# Mutating a minibinder against an Fe2OG dioxygenase domain

The target was an Fe2OG dioxygenase domain-containing protein from Actinomycetes: MTARGLSPVSTEAIWRLPATVCRITGFLGERAAGLLLERAIASTGDRLKPSLVRDRELAPDLRKSRSCPDFQAPELLAAIDDVREALEHTLGVDCRYTEPSYGLNVHNDGDYYGPHQDTSAAYAPRRLLTFVYYLHRTPRPFGGGELRVFDAALPLHTETTGAWEERTWRDWEPEHDSIVFFLPTAWHEVRPVVCPGRQHGDSRFAINGWLCAPDPAHRGGEECR

The starting design was a 63-residue minibinder: MLTEKEMVDLLERANKALEKINKEKPIKSYEIDLSSADGYLTATYIYDEDGKIKEAEFTAYKN

Here is the predicted structure of the unmutated complex.
């Protein structure tokens, strides 16, 4: 009675209400993932900017990393589209007419992203599904960097001091050529990365994005031409 | 909330949908956490080089 790749839940948890998470390994295959890794490694210098919180501000108490928002990975989007039907069955999200939004995130030594949600009623409500695709050199040159996904609140607690502090959780390893999918309302974090040599090529690379509901803003004039 | 039977049915539908793409470009594994009203299920499917299920592991708990 064991599941391969599972991290232990918290040591105090007997009861869990897992957030639904879907993980695929070997997603693009060795050759395609290798080419995409080289593209990620080549994203250096002025292409990398300090990562922002809610696309607005630096918040180093919550997030520390570098980002390339115009990173291009059309092969990843095609592969996500190929698995869309399976995701709809297991995650209960209608993904047929979604628009992707994504970028490259780079975590090196000491980098992290503390507990957060990708959407709420007040922020980014068009995000329907989160995806994170991982790339790194083999063997993995860093430690840490797990995706911690928090479960739903347990009904036995009568008081909570925060949205996520009383929840059980599961860690997902950032394996090269693996992708995770989860609902953007799930609380999650990136555990601190340890990469003592601090070489850019030894980073934890992640292509993070969302499948978004179509923007209702009018775009028909351009298409009708 | 899902029943155990509904969870199994969702997994069967997901595997059927993956079968099409696995013939051409097999993935290595497909892993899912699912919750129900009275418990949860973790399922992992491991595929061979031909895209066929080589191994399936299930962990189920009652809360």
């Amino acid at each position: 009675m064991t599941a391969r790749g599972l991290s232990p839940v918290s040591t105090e948890a007997i009861w869990r209400l897992p957030a639904t998470v879907c993980r695929i390994t070997g997603f693009l295959g060795e050759r395609a993932a290798g080419l995409l890794l080289e593209r990620a490694i080549a994203s250096t210098g002025d292409r990398l900017k300090p990562s922002l919180v809610r696309d607005r501000e630096l918040a180093p108490d919550l997030r520390k990393s570098r980002s390339c928002p115009d990173f291009q990975a059309p092969e990843l989007l095609a592969a996500i589209d190929d698995v869309r039907e399976a995701l709809e069955h297991t995650l209960g999200v209608d993904c047929r007419y979604t628009e992707p939004s994504y970028g490259l995130n780079v975590h090196n030594d000491g980098d992290y992203y503390g507990p957060h949600q990708d959407t709420s009623a007040a922020y980014a409500p068009r995000r329907l599904l989160t995806f994170v695709y991982y790339l790194h050199r083999t063997p993995r040159p860093f430690g840490g960097g797990e995706l911690r996904v928090f479960d739903a609140a347990l009904p036995l607690h009568t008081e909570t001091t925060g949205a996520w502090e009383e929840r059980t959780w599961r860690d997902w390893e950032p394996e090269h050529d693996s992708i995770v999918f989860f609902l953007p309302t799930a609380w999650h974090e990136v555990r601190p990365v340890v990469c003592p040599g601090r070489q850019h090529g030894d980073s934890r690379f992640a292509i993070n994005g969302w499948l978004c509901a179509p923007d209702p803003a009018h775009r028909g004039g351009e298409e009708c031409r | 909330m899902l029943t155990e039977k509904e969870m199994v049915d969702l997994l069967e539908r997901a595997n059927k949908a993956l079968e099409k793409i696995n013939k051409e470009k097999p993935i290595k594994s497909y892993e899912i956490d699912l919750s129900s009203a009275d418990g949860y299920l973790t399922a992992t499917y491991i595929y061979d080089e031909d895209g066929k299920i080589k191994e399936a592991e299930f962990t189920a708990y009652k809360n």

The binder's first strand paired with the target strand running from Val21 to Thr25, while its helix lay against a target helix bearing Asp82, Ala86 and His89. Nearby sat the target's Arg170, Trp172 and the loop from Trp15 to Pro18.

All structures and binding outcomes here were computed, not measured. At each step, a script mutated the incumbent, the best design so far.

## Step 1: Y40T+T44D+I46V+N63D

Binder Tyr40 rested on target Arg16 and Pro18, while binder Asn63 touched target Trp15 and hydrogen-bonded to Arg16's backbone. Positions 44 and 46 had no lasting contacts.

In the model, these mutations appeared to compromise binding. The new Thr40 reached only target Pro18, and Asp63 lost the hydrogen bond, so a weaker hold on this loop may have been responsible.

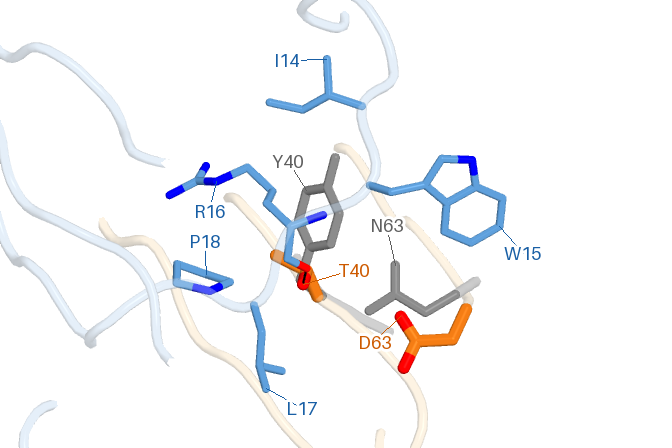
Y40T and N63D beside target Trp15, Arg16 and Pro18, with old side chains gray, new ones orange and target residues blue. Each close-up shows one of several predicted models, with close polar atoms joined by dashes; the text counts only contacts that most of the models share.

## Step 2: A14N+K28N+S29Y+Y40D

Binder Ala14 touched target Ala86, Lys28 and Ser29 hydrogen-bonded to target Thr25, and Tyr40 covered the target loop.

With these introduced, predicted binding declined sharply, and no reliable complex emerged. A bulky tyrosine may have disturbed the strand pairing, though nothing isolated it.

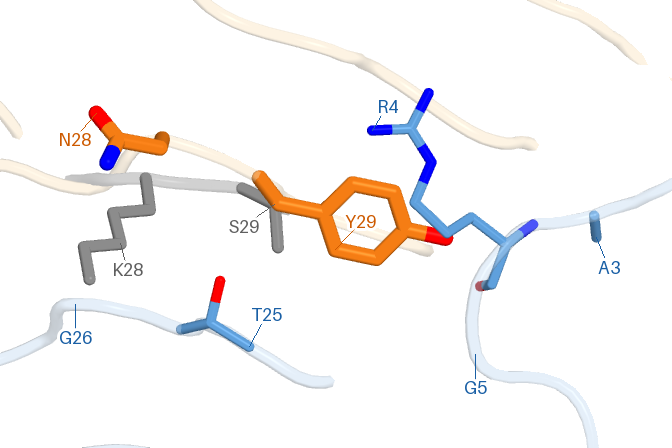
S29Y and K28N near target Thr25 and Gly26, overlaid on the incumbent's pose.

## Step 3: L10Y+R13Y+K28N+N63V

Binder Leu10 grazed target His89, and Arg13 leaned against it. Lys28 paired with target Thr25, and Asn63 held the target loop.

The model returned impaired binding. The binder shifted, with both new tyrosines meeting target His89 and Asn28 preserving the backbone pairing. Val63, lacking a polar side chain, lost the bond to target Arg16, one possible cost.

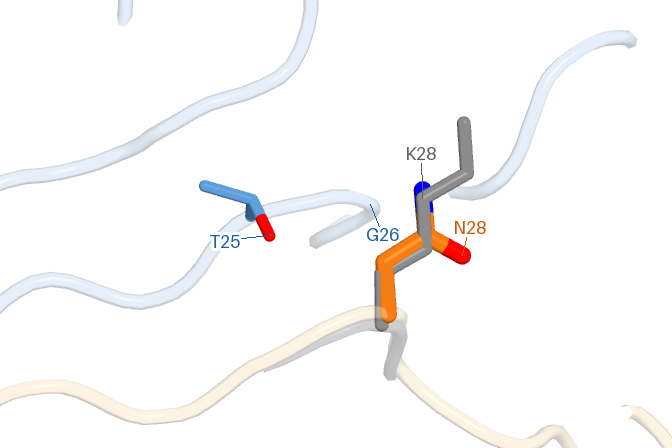
K28N beside target Thr25 and Gly26.

## Step 4: R13Y+E31L+A60M+Y61H

Binder Glu31 formed salt bridges with target Arg23 and Arg170, and Arg13 touched target His89. Ala60 and Tyr61 made little or no contact.

The complex was predicted to form far less readily. In a shifted pose, Leu31 kept the backbone pairing but could not bridge the arginines. Tyr13's new hydrogen bonds to target Glu85 and His89 apparently did not compensate.

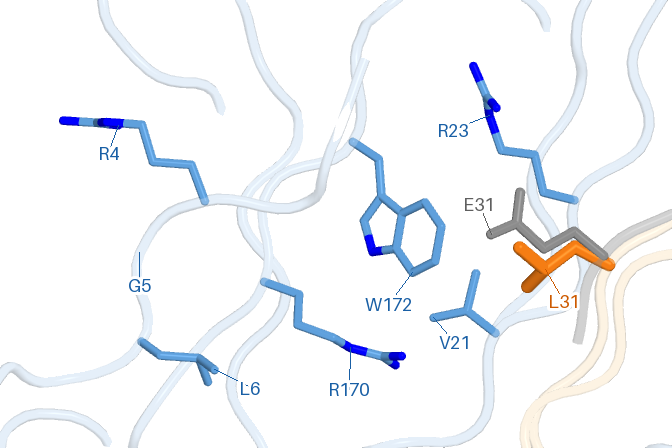
E31L among target Arg23, Arg170 and Trp172.

## Step 5: R13I+K20R+I27V+A60K

Binder Arg13 and Ile27 touched target His89 and Ile24 respectively, while Lys20 and Ala60 only brushed the target.

Computationally, this set appeared to weaken binding. The binder moved, yet Ile13 and Val27 kept their partners, and Arg20 gained a salt bridge to target Glu85. The contacts did not explain the decline.

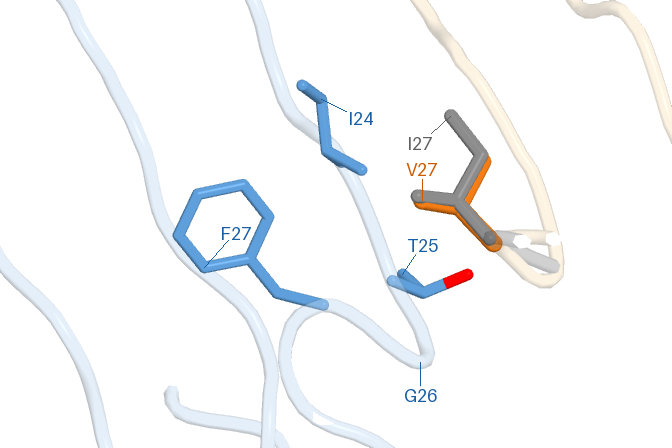
I27V near target Ile24 and Phe27.

## Step 6: R13Y+L18Y+S29D+A60Y

Binder Leu18 nestled against target Val83 and Ala86, and Ser29 hydrogen-bonded to target Thr25. Arg13 met target His89, and Ala60 was peripheral.

Once these entered the incumbent, predicted binding fell steeply, leaving no trustworthy pose. Crowding by Tyr18 or a new charge at position 29 could have been the cause.

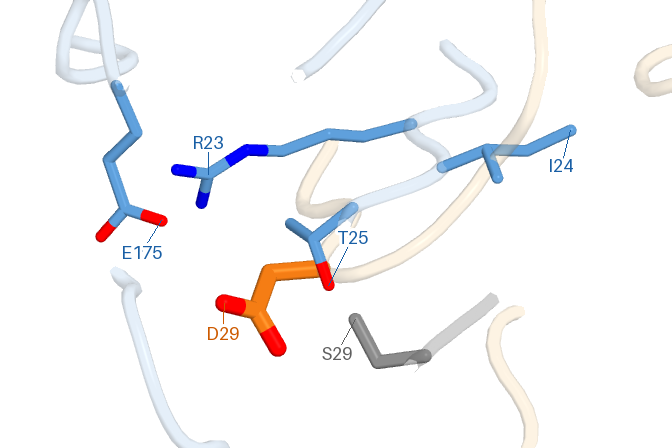
S29D near target Arg23, Thr25 and Glu175, overlaid on the incumbent's pose.

## Step 7: L10Q+A14I+A17S+E31K

Binder Leu10, Ala14 and Ala17 faced the target helix, while Glu31 bridged target Arg23 and Arg170.

The prediction was for impaired binding. The binder repositioned, with Gln10 and Ile14 reaching target His89 and Thr90. However, Lys31 lost the salt bridges and binder Asp33 lost its backbone bond to target Val21. A positive charge probably suited this arginine-rich patch poorly.

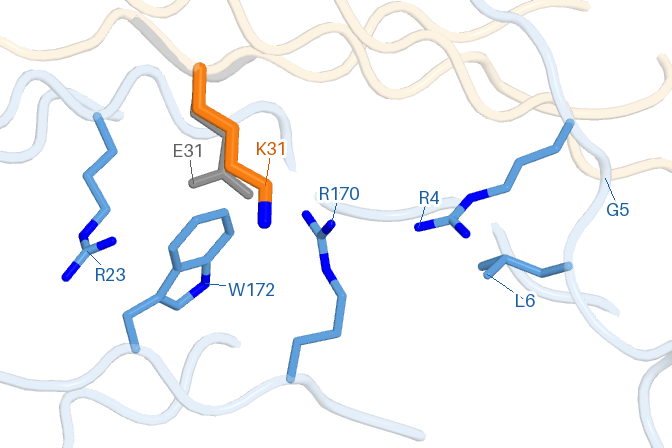
E31K beside target Arg23, Arg170 and Trp172.

## Step 8: A14E+K28R+Y30I

Binder Tyr30 lay on target Cys22 and Ile24 and hydrogen-bonded to Thr90. Ala14 touched target Ala86, and Lys28 paired with target Thr25.

The modelled complex formed about as readily, so the incumbent stayed. Despite some movement, all three replacements kept their packing. Ile30 lost the hydrogen bond, suggesting that it was dispensable, and binder Glu31 lost its bridge to target Arg23.

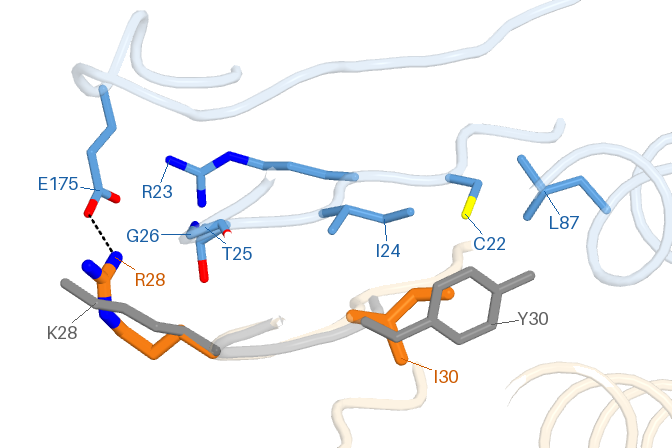
Y30I and K28R along target Cys22, Ile24 and Thr25.

## Step 9: I27V+Y30I+L34M

Binder Ile27 and Tyr30 both touched target Ile24, while Leu34 skimmed target Thr20 and Thr90.

These mutations appeared neutral for predicted binding and were not kept. The pose adjusted, Val27 also reached target Phe27, and Met34 remained marginal. Ile30 again suggested that a nonpolar side chain could replace the tyrosine.

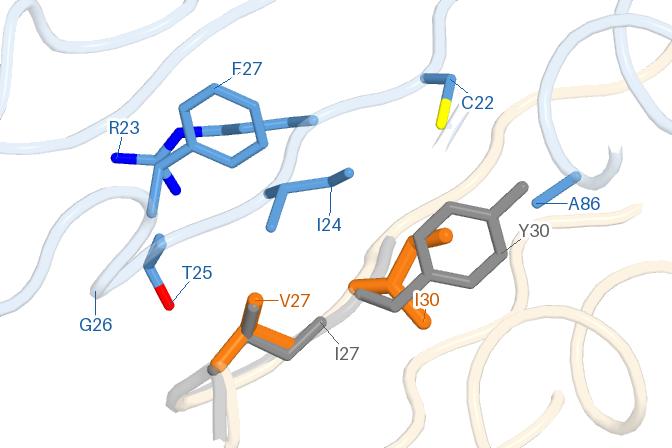
Y30I and I27V near target Cys22, Ile24 and Phe27.

## Step 10: P26G+Y40W+T42E

Binder Pro26 and Thr42 only grazed target Gly26 and Arg170 respectively. Tyr40 covered target Arg16 and Pro18.

With these introduced, predicted binding improved, and the variant became the incumbent. Trp40 offered the loop a broader ring, and Glu42 formed a salt bridge to target Arg170. The binder also resettled, bringing its Lys20 and Lys25 to target Glu85 and Asp82. Better charge pairing plausibly helped, though no mutation could be credited alone.

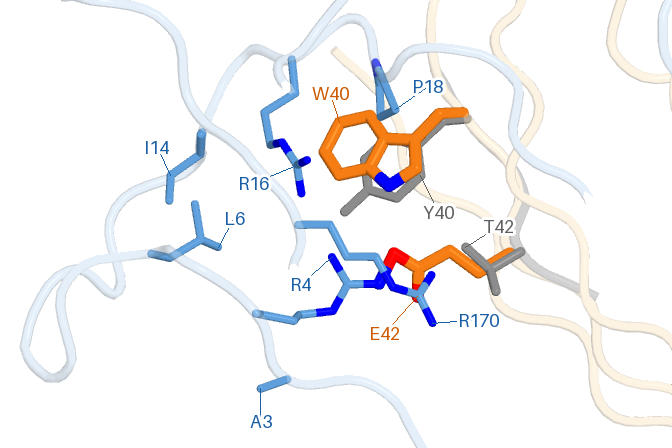
Y40W and T42E near target Arg16, Pro18 and Arg170.

## Step 11: R13H+Y30D+S35M+W40Y

Binder Ser35 hydrogen-bonded to the backbone of target Pro18, a residue Trp40 also touched. Arg13 met target His89, and Tyr30 covered target Cys22 and Ile24.

The model indicated severely impaired binding and could not place the binder reliably. Aspartate at position 30 would put charge against a nonpolar surface, and Met35 would lack serine's hydroxyl. Either might have mattered.

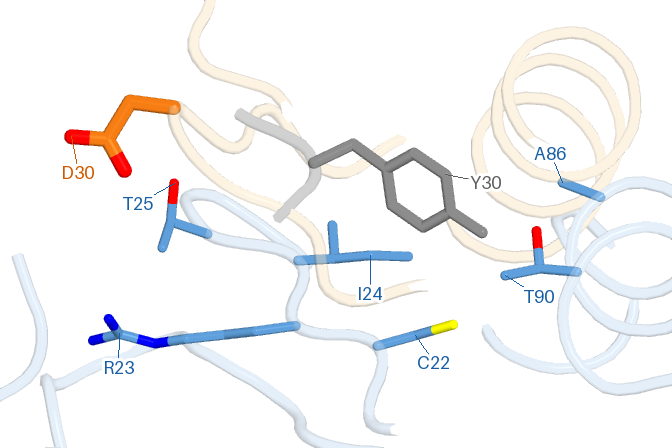
Y30D near target Cys22, Ile24 and Thr90, overlaid on the incumbent's pose.

## Step 12: R13E+I21V+E31R+N63S

Binder Glu31 bridged target Arg23 and Arg170, Arg13 and Ile21 lay on the target helix, and Asn63 held the target loop.

The complex was expected to form much less readily. Arg31 sat close to target Arg170, suggesting repulsion where there had been attraction. Ser63 also let go of the loop, and Val21 retained only a glancing contact.

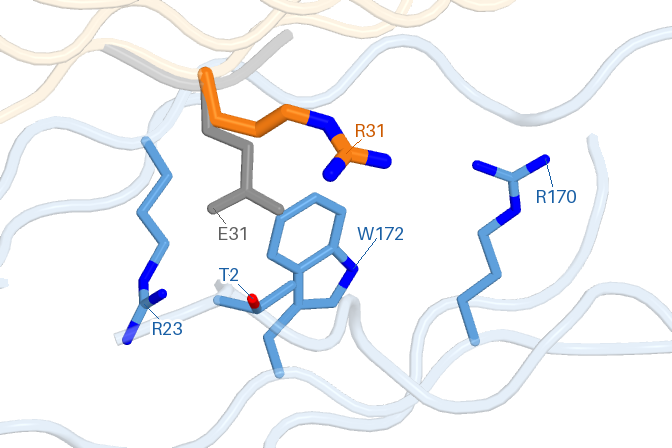
E31R among target Arg23, Arg170 and Trp172.

## Step 13: A17E+D33E+E42T+N63D

Binder Asp33 and Glu42 both bridged target Arg170. Ala17 touched target Glu85 and Ala86, and Asn63 bonded to target Arg16.

In the model, this combination appeared to compromise binding. The pose moved, and Glu33 gained a bridge to target Arg16 but approached target Asp151, while Glu17 neared target Glu85. These like-charge encounters, plus the bonds lost at positions 42 and 63, probably outweighed the gain.

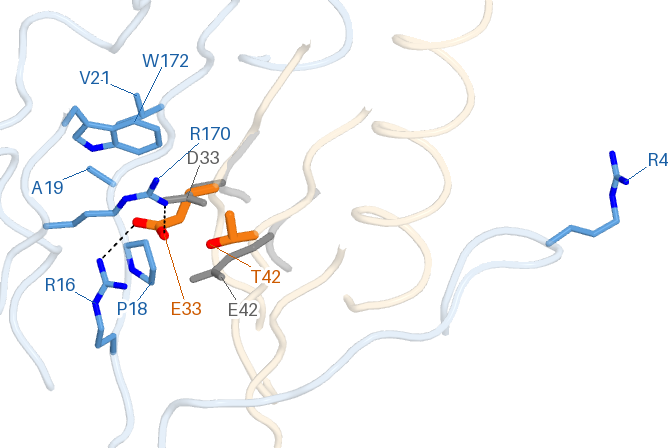
D33E and E42T near target Arg16, Arg170 and Trp172.

## Step 14: R13K+L18V+Y30L+A37E

Binder Arg13 touched target His89, Leu18 touched target Val83 and Ala86, and Tyr30 spanned target Cys22, Ile24 and Thr90. Ala37 had no steady partner.

When these were added, predicted binding improved, making this the new incumbent. Lys13 and Val18 only brushed the target, Leu30 rested on target Ile24, and Glu37 stayed free. Binder Leu10 gained contact with target His89. Smaller side chains may have eased the fit, but the contacts offered no clear explanation.

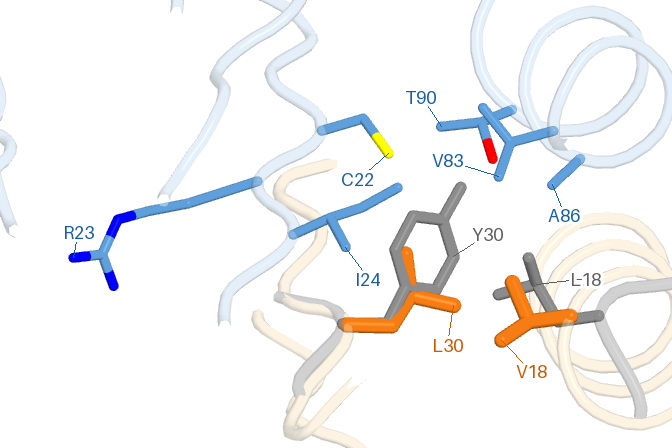
Y30L and L18V near target Ile24, Val83 and Ala86.

## Step 15: K13R+K28P+L30F+N63H

Binder Lys28 shared a backbone hydrogen bond with target Thr25, and Leu30 touched target Ile24. Lys13 grazed target His89, and Asn63 held the target loop.

The computed result was greatly impaired binding. Arg13, Phe30 and His63 all added contact, but Pro28 lost the backbone bond, and binder Glu42 lost its bridge to target Arg170. Proline, which lacks an amide hydrogen, likely disrupted the strand pairing.

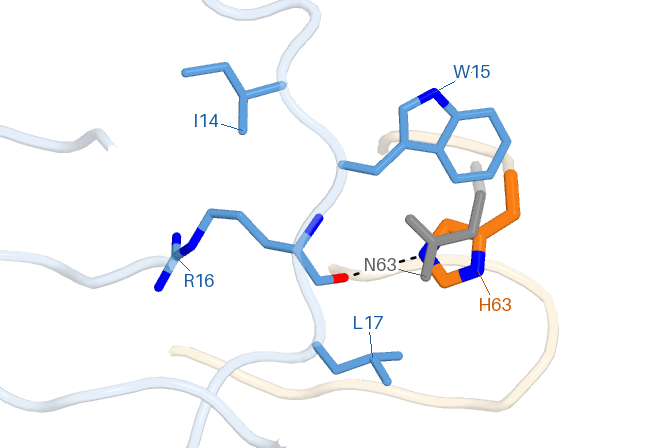
N63H beside target Trp15, Arg16 and Leu17.

## Step 16: L10I+K20A+K28A+S29E

Binder Lys28 and Ser29 hydrogen-bonded to target Thr25, and Leu10 touched target His89. Lys20 no longer had a steady partner.

The complex was predicted to form far less readily, with no dependable arrangement. As with tyrosine and aspartate earlier, glutamate at position 29 may have upset a site suited to serine's small hydroxyl side chain.

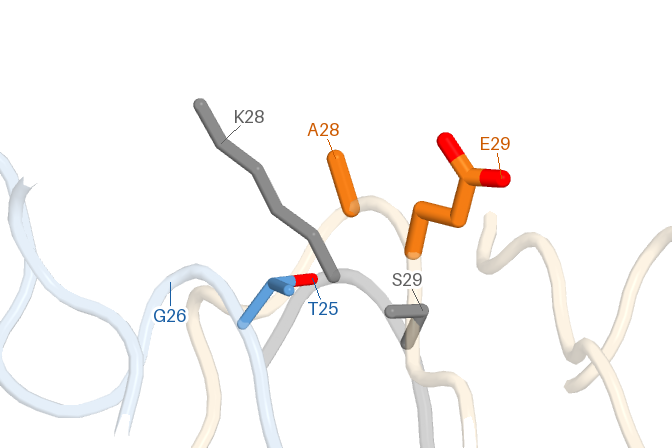
S29E and K28A near target Thr25 and Gly26, overlaid on the incumbent's pose.

## Step 17: A17V+I21V+K25R

Binder Ala17 touched target Ala86, Ile21 touched target Asp82 and Val83, and Lys25 formed a salt bridge with that aspartate.

Predicted binding appeared essentially unchanged, so the incumbent stayed. Arg25 kept the bridge and reached target Phe27 and Ala79, Val17 added target Glu85, and Val21 lost target Val83. The gains and loss may have offset each other.

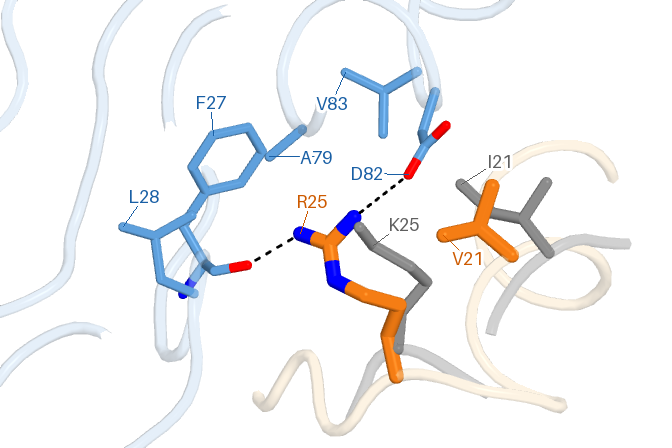
K25R and I21V near target Phe27, Asp82 and Val83.

## What this target wants from a binder

The best design came from step 14 and carried R13K+L18V+P26G+Y30L+A37E+Y40W+T42E. It was predicted to bind better than the start, through a confidently modelled interface.

Its sequence was: MLTEKEMVDLLEKANKAVEKINKEKGIKSLEIDLSSEDGWLEATYIYDEDGKIKEAEFTAYKN

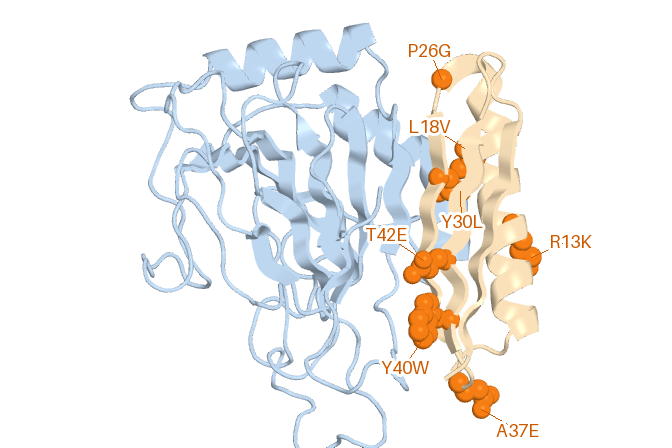
The final complex, with the target pale blue, the binder pale orange and side chains that differ from the start as orange spheres.

The predictions favored an intact binder strand from positions 28 to 33, paired with target Val21, Arg23 and Thr25. They favored serine at 29 and an aliphatic side chain at 30, either leucine or isoleucine, against target Ile24. Acidic binder residues Glu31, Asp33 and Glu42 suited the patch formed by target Arg4, Arg23 and Arg170.

At the target loop, the preferred design used Trp40 for packing and Ser35 and Asn63 for hydrogen bonds to the backbone. Along the target helix, it used nonpolar Leu10, Ala17 and Ile21, with a positive charge at 25 facing target Asp82.

The predictions argued against replacing binder Ser29 or Glu31, and against proline at 28, aspartate at 30, small residues at 40 and an acid at 17 beside target Glu85. Since every step combined mutations, these preferences remain inferences.